# A nanobody against the Mytilus AP complex sigma subunit

The surface covered by this nanobody (VHH) had two neighbouring parts: a largely hydrophobic stretch of helix, and a patch of loops and strands rich in lysine, arginine and asparagine. It belonged to the AP complex subunit sigma from Mytilus. All structures and outcomes here were computed, and none was checked by experiment.

Target sequence: MIKFIFLFNKIGKPRIVRFYDNPLESQRITVQKEVSNFCLAHSKQEGILDYKDYTLVYRHYGNLVFAAGITEDENELAVLELLHNLVETLMKYLNKVVSCIIILNMDKVHMILDEMIIEGYISETNQSRILAPLQLLDTVRK

Starting nanobody: QVQLVESGGGLVQAGGSLRLSCAASGSLSRDSIMGWYRQAPGKQRELVAAIAYDGNAQYADSVKGRFTLSRDNAKNTVYLQMNSLKPEDTAVYYCNVEDEREYWGQGTQVTVSS

Predicted structure:
């Protein structure tokens, strides 16, 4: 399963924080710090690394870092592709995937993640289906 | 250490315009993001607009079409042109720079009277 997905900037400030394994609040803060410090210490654009009791999958994109923690029985390459698909989906909806745009659209980013991942498992990969609820919402509000 | 100097706030009637500026001391990296946040009494601080080093600017929905953000990298200065101001735009406006560290201005009051 996917235990968590984080988006943070190049200085380690969280932009999106999603947990699917419901840890204690103190553990949530600790995990966020550990993941951000670890990813920022590594200069590679993407990686798959074993860390404590989870596998960390991460990808740098612009001034953002996309990170997912997964259980050992989860497909690491499928999760790396999920992070790529998330970036592409965000690009289609937002036109640009940078830290300031994520901040301005946090509710929409959470809606995209809710379509892609259900209870820590990949649920939808088709970008048109992922975006359909947002496109309907945008039509009603205009 | 980066210091931010804000200017341009004040009192204006609804429908009026103001121009905020923020100058950063020292050099900023090409990854730096400059922008403006605002905080009204009793509300959380919210991002109003931000601009990347390449000049790509993004805006909160509440200010799109009324506010324009621009950046002069040679002067390390960001400008916020605020047009068609509404009483709802009344807040303390804070300059923000996100680079290796995060830096904040002291804040400038913008008051829009009805």
């Amino acid at each position: 399963m996917i235990k968590f997905i984080f988006l943070f900037n190049k200085i380690g400030k969280p932009r999106i924080v999603r947990f699917y394994d419901n840890p204690l609040e103190s553990q949530r803060i600790t995990v966020q710090k550990e993941v951000s410090n670890f990813c920022l210490a590594h200069s590679k654009q993407e990686g798959i690394l074993d860390y404590k009791d989870y596998t960390l999958v991460y990808r740098h994109y612009g001034n953002l870092v996309f990170a997912a923690g997964i259980t050992e029985d989860e497909n690491e390459l499928a999760v790396l592709e999920l992070l790529h698909n998330l970036v592409e989906t965000l690009m289609k909806y937002l036109n640009k995937v940078v830290s300031c745009i994520i901040i301005l659209n946090m509710d929409k980013v959470h809606m995209i993640l809710d379509e892609m991942i259900i209870e820590g498992y990949i649920s939808e990969t088709n970008q048109s289906r992922i975006l359909a609820p947002l496109q309907l919402l945008d039509t009603v509000r205009k | 250490q980066v210091q931010l100097v804000e200017s341009g706030g004040g009192l204006v009637q609804a429908g009026g315009s103001l121009r905020l500026s923020c100058a950063a001391s020292g050099s900023l990296s090409r990854d730096s993001i400059m922008g403006w946040y605002r905080q009204a009494p009793g509300k959380q601080r919210e991002l109003v607009a931000a601009i990347a080093y390449d000049g790509n600017a993004q805006y909160a929905d509440s200010v799109k079409g009324r506010f324009t953000l621009s950046r002069d990298n040679a002067k390390n200065t960001v400008y916020l042109q605020m047009n068609s101001l509404k009483p709802e735009d009344t807040a303390v406006y804070y300059c923000n720079v996100e680079d290796e560290r995060e830096y904040w201005g002291q804040g400038t009051q913008v008051t829009v009277s009805s």

Numbering runs sequentially along each chain and follows no antibody scheme. Each step made one replacement in the working design, the best version up to that point, and was judged against it.

## The edge of CDR3 and the face of CDR2

Step 1 replaced R with N at position 101 in CDR3, where the arginine only grazed the target's I11. With this replacement applied, binding was predicted to stay about the same, and the working design was retained. The asparagine made no lasting contact, which suggested that the long, charged side chain had contributed little.

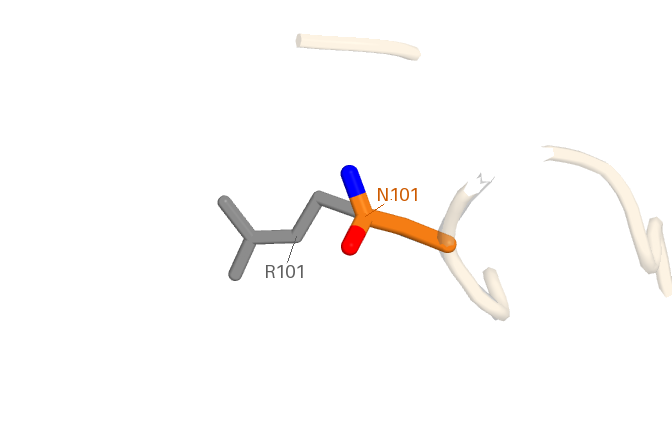
R to N at position 101, with the old binder laid onto the new pose, the old side chain gray and the new one orange; target residues, blue in other close-ups, are too distant to be drawn. These views use one predicted model apiece and draw its polar contacts as dashes; the text counts only contacts that most of the models share.

Step 2 changed Q to L at position 58 in CDR2, where the glutamine rested against the target's I101. The model indicated impaired binding, so the leucine was dropped. The variant could not be placed on the target with confidence. Leucine might seem a natural partner for isoleucine, but its branched bulk may have fitted poorly against this helix.

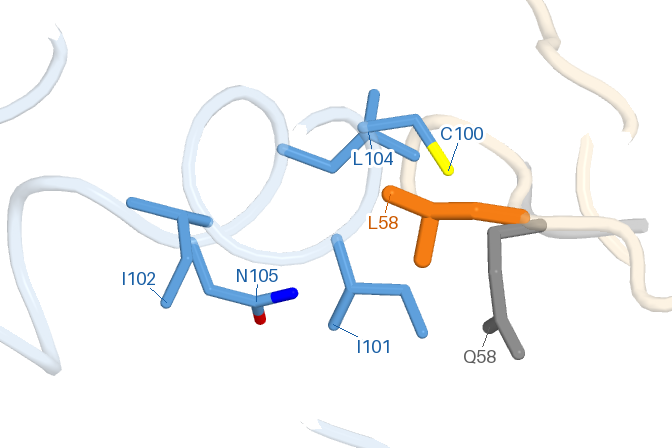
Q to L at position 58, with the variant laid onto the earlier design's pose beside target C100, I101 and L104.

Step 3 exchanged A for S at position 50 in CDR2, whose methyl group lay against the target's C100. Bearing the serine, the binder was predicted to bind less strongly, and the alanine stayed. No reliable pose emerged. A plausible reading was that this snug, nonpolar spot had neither room nor a hydrogen-bond partner for a hydroxyl.

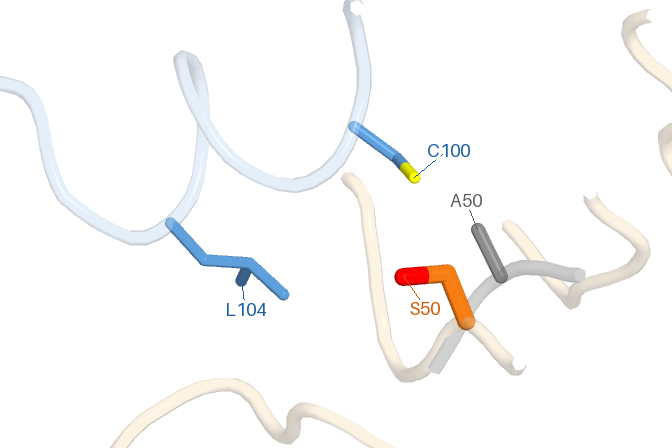
A to S at position 50, shown with target C100 and L104.

## Around the target's loops

Step 4 returned to the binder's R101 and its glancing contact with target I11, replacing R with V at position 101. Once valine was in place, the expected binding was essentially unchanged, and the working design stood. Valine also just brushed I11, while the binder's E98 stopped packing against target N9 and its D99 lost a salt bridge to target K10. With charged, polar and hydrophobic residues all faring alike, the position appeared peripheral.

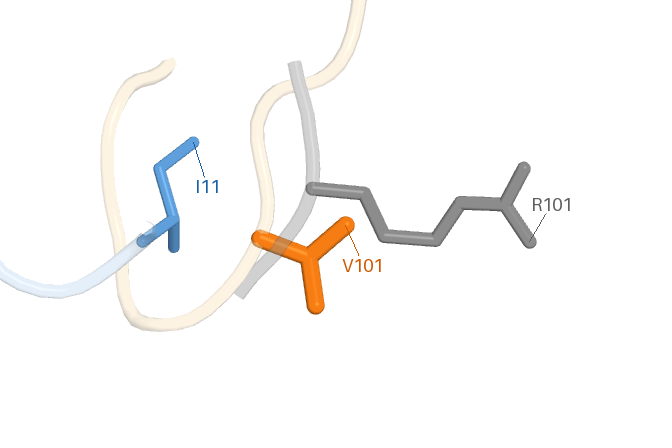
R to V at position 101, shown with target I11.

Step 5 changed N to Q at position 56 in CDR2, where the asparagine leaned on the target's K96. The computed result was similar binding, and the replacement was not kept. Glutamine leaned on the same lysine. Elsewhere, binder I33 picked up target V98, and binder D99 lost its salt bridge to K10. Lengthening the side chain while keeping its amide apparently offered K96 nothing new.

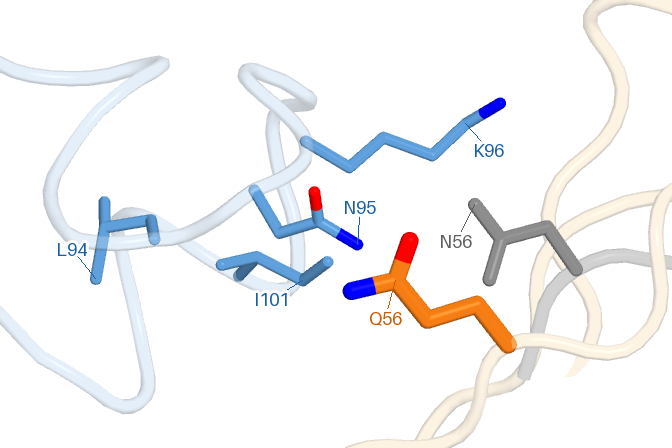
N to Q at position 56, shown with target L94, N95, K96 and I101.

Step 6 replaced D with N at position 31 in CDR1. The aspartate had both packed against the target's K10 and formed a salt bridge with it. Carrying the neutral amide, the binder was predicted to bind about as strongly, and the aspartate remained. The asparagine only skimmed target K10 and N63. Again binder I33 gained V98 and binder D99 let go of K10. Charge pairing with this lysine therefore seemed to be worth little, as is common for salt bridges exposed to water.

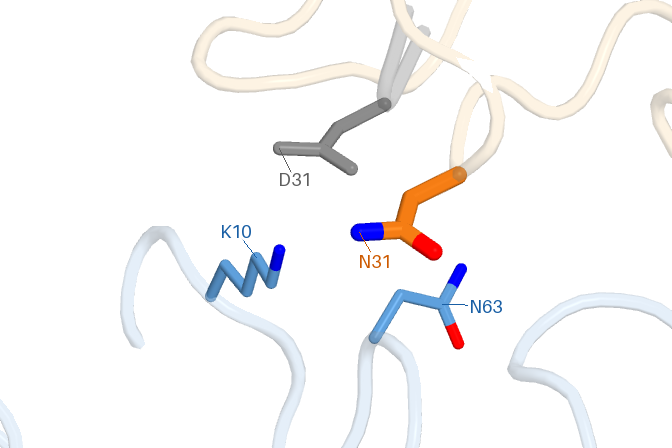
D to N at position 31, shown with target K10 and N63.

## The glutamates of CDR3

Step 7 changed E to H at position 98. This glutamate formed a salt bridge with the target's R15, and it packed against and hydrogen-bonded to the target's N9. With histidine there, binding was expected to weaken, and the replacement was discarded. The model found no convincing arrangement of the complex. A mostly neutral ring probably could not stand in for a carboxylate that paired with arginine and accepted a hydrogen bond at the same time.

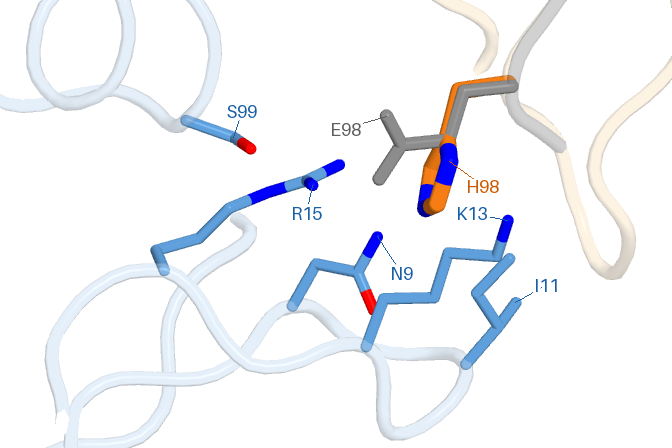
E to H at position 98, with the variant laid onto the earlier design's pose near target N9, I11, K13, R15 and S99.

Step 8 exchanged E for L at position 102, where the glutamate made a salt bridge with the target's K13. The prediction was poorer binding, so the glutamate stayed. The variant's placement was uncertain. Leucine could not balance the lysine's charge, and the result suggested that this ion pair mattered more than those with K10.

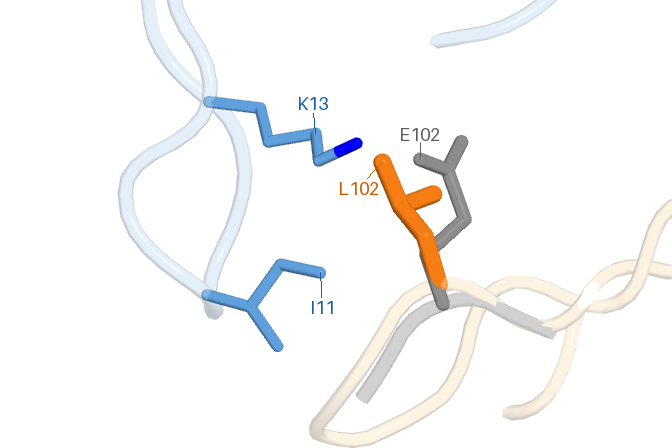
E to L at position 102, with the variant laid onto the earlier design's pose near target I11 and K13.

## The helical face and the adjoining basic patch

Step 9 replaced Q with A at position 58, where the glutamine still rested on target I101. Bearing the alanine, the binder was predicted to bind more strongly, and this became the working design. The alanine packed against target L104. Since leucine had done worse than glutamine here, hydrophobicity alone was not the explanation. More likely, a small side chain let the CDR2 face settle against the helix.

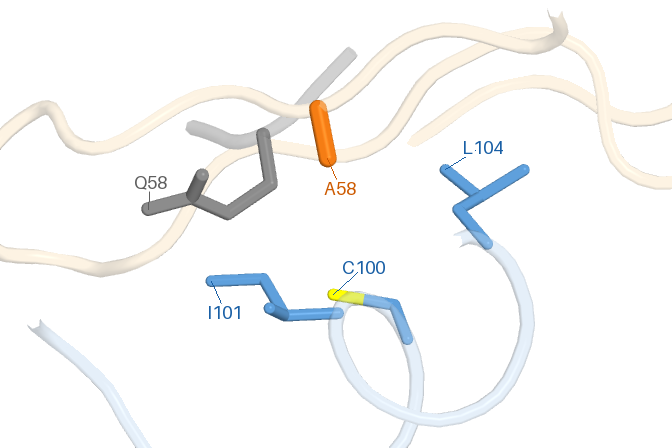
Q to A at position 58, shown with target C100, I101 and L104.

Step 10 changed E to S at position 98. In the updated working design, the glutamate paired with target R15 and hydrogen-bonded to target S99. When serine was introduced, predicted binding fell sharply, and the glutamate was retained. No trustworthy pose was obtained. Serine is polar but short and uncharged, so this result and the histidine one both pointed to a need for a negative charge within reach of R15.

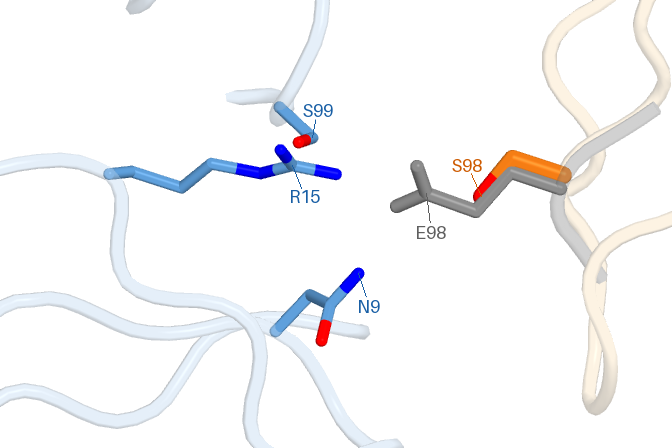
E to S at position 98, shown with target N9, R15 and S99.

Step 11 replaced E with S at position 100 in CDR3, where the glutamate now formed a salt bridge with target K10. The model showed binding to be largely unaltered, and the working design stayed as it was. The serine lightly touched target I11. As in step 6, giving up an ion pair with K10 appeared to cost little, in marked contrast to the same replacement at position 98.

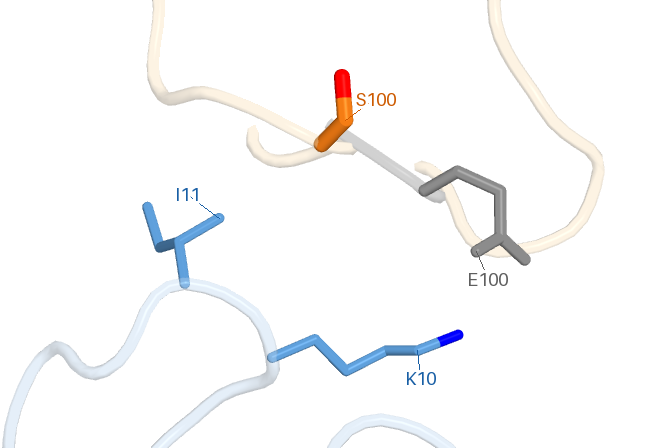
E to S at position 100, shown with target K10 and I11.

Step 12 exchanged A for R at position 50, the alanine lying against target C100. With the arginine, the binder was expected to bind far less strongly, and the replacement was rejected. The complex had no well-defined pose. Arginine probably crowded the helix and brought a positive charge towards the target's R15. Together with the serine result, this suggested a site suited to something small and nonpolar.

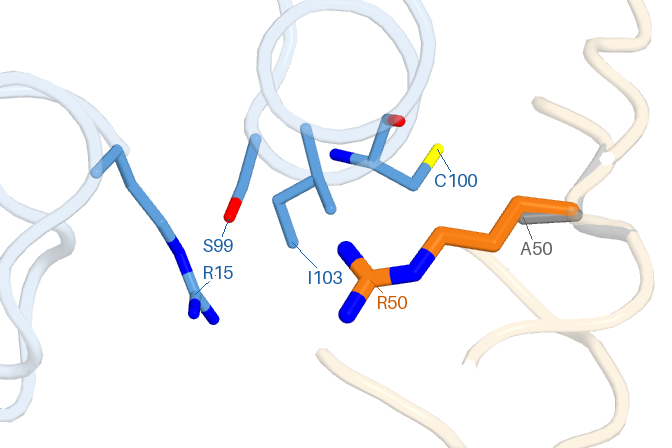
A to R at position 50, with the variant laid onto the earlier design's pose near target R15, S99, C100 and I103.

## CDR2 and CDR1 along the helix

Step 13 changed Y to F at position 59 in CDR2, where the tyrosine had only a faint contact with target L104. After this replacement, modelled binding remained about level, and the tyrosine was kept. Phenylalanine touched L104 just as faintly, so the hydroxyl seemed to play no real part in the interface.

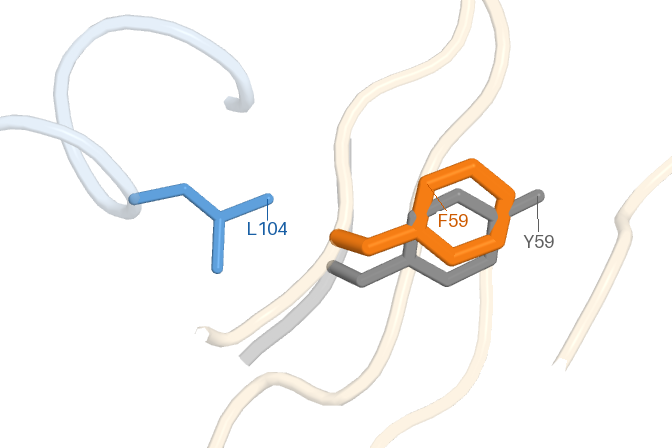
Y to F at position 59, shown with target L104.

Step 14 replaced N with I at position 56, where the asparagine lay against target K96. The calculation gave improved binding, and the isoleucine joined A58 in the working design. It packed against the same lysine, so the contacts alone did not explain the gain. Lysine has a long hydrocarbon stem, however, which may have suited a nonpolar neighbour better than the amide of either asparagine or glutamine.

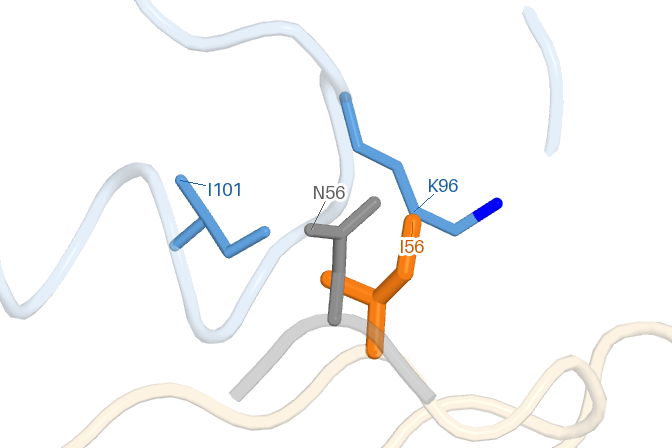
N to I at position 56, shown with target K96 and I101.

Step 15 changed I to G at position 33 in CDR1, where the isoleucine packed against target V98 and C100. Bearing the glycine, the binder was predicted to bind much more strongly, and the replacement was adopted. Glycine itself hardly reached C100, but contacts shifted around it. Binder D31 packed against target G62, binder A58 against target L104, and binder D99 hydrogen-bonded to target N63, while binder D54 lost its salt bridge to target K96. The isoleucine may have acted as a spacer whose removal let the loops seat more closely, although glycine's backbone flexibility could also have helped.

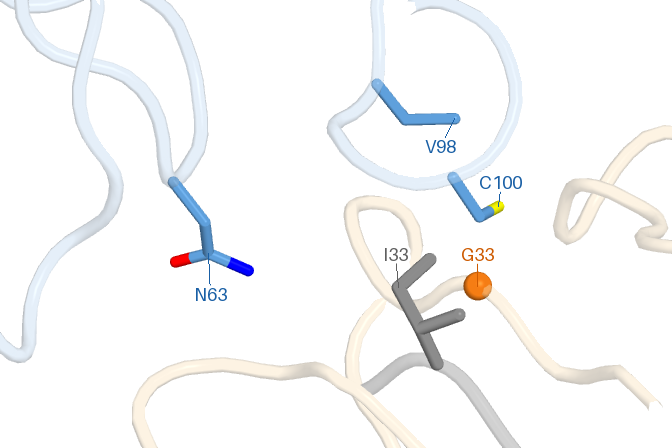
I to G at position 33, shown with target N63, V98 and C100.

## The resulting complex

The best design carried three replacements: Q to A at position 58, N to I at position 56 and I to G at position 33. Its interface was modelled with confidence, and its predicted binding was far better than that of the starting nanobody.

Final nanobody: QVQLVESGGGLVQAGGSLRLSCAASGSLSRDSGMGWYRQAPGKQRELVAAIAYDGIAAYADSVKGRFTLSRDNAKNTVYLQMNSLKPEDTAVYYCNVEDEREYWGQGTQVTVSS

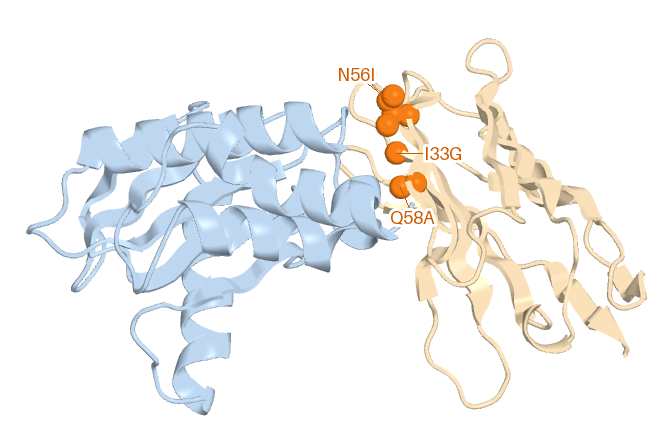
The whole final complex, with the target pale blue, the binder pale orange and the side chains that differ from the start as orange spheres.

## What this target wants from a binder

On the helical side, the predictions favored a flat, nonpolar binder surface. A50 sat against target C100 and A58 against target L104, with glycine at position 33 leaving room nearby. The framework residue L47, which was never varied, covered target C100, I103 and L104. At position 56, a hydrophobic side chain was preferred, and I56 packed against target N95 and K96, with A52 and D54 also resting on that lysine.

On the basic side, the predictions favored glutamate at two CDR3 positions. E98 paired with target R15 and hydrogen-bonded to target N9 and S99, while E102 paired with target K13. The binder's D99 hydrogen bond to target N63 and its D31 packing against target G62 completed the interface. Salt bridges to target K10 appeared dispensable, and binder positions 31, 59, 100 and 101 tolerated the replacements tried.

The predictions argued against removing the charge at binder position 98 or 102, against a polar or large residue at 50, and against bulky hydrophobic side chains at 33 and 58, even though both faced hydrophobic target residues.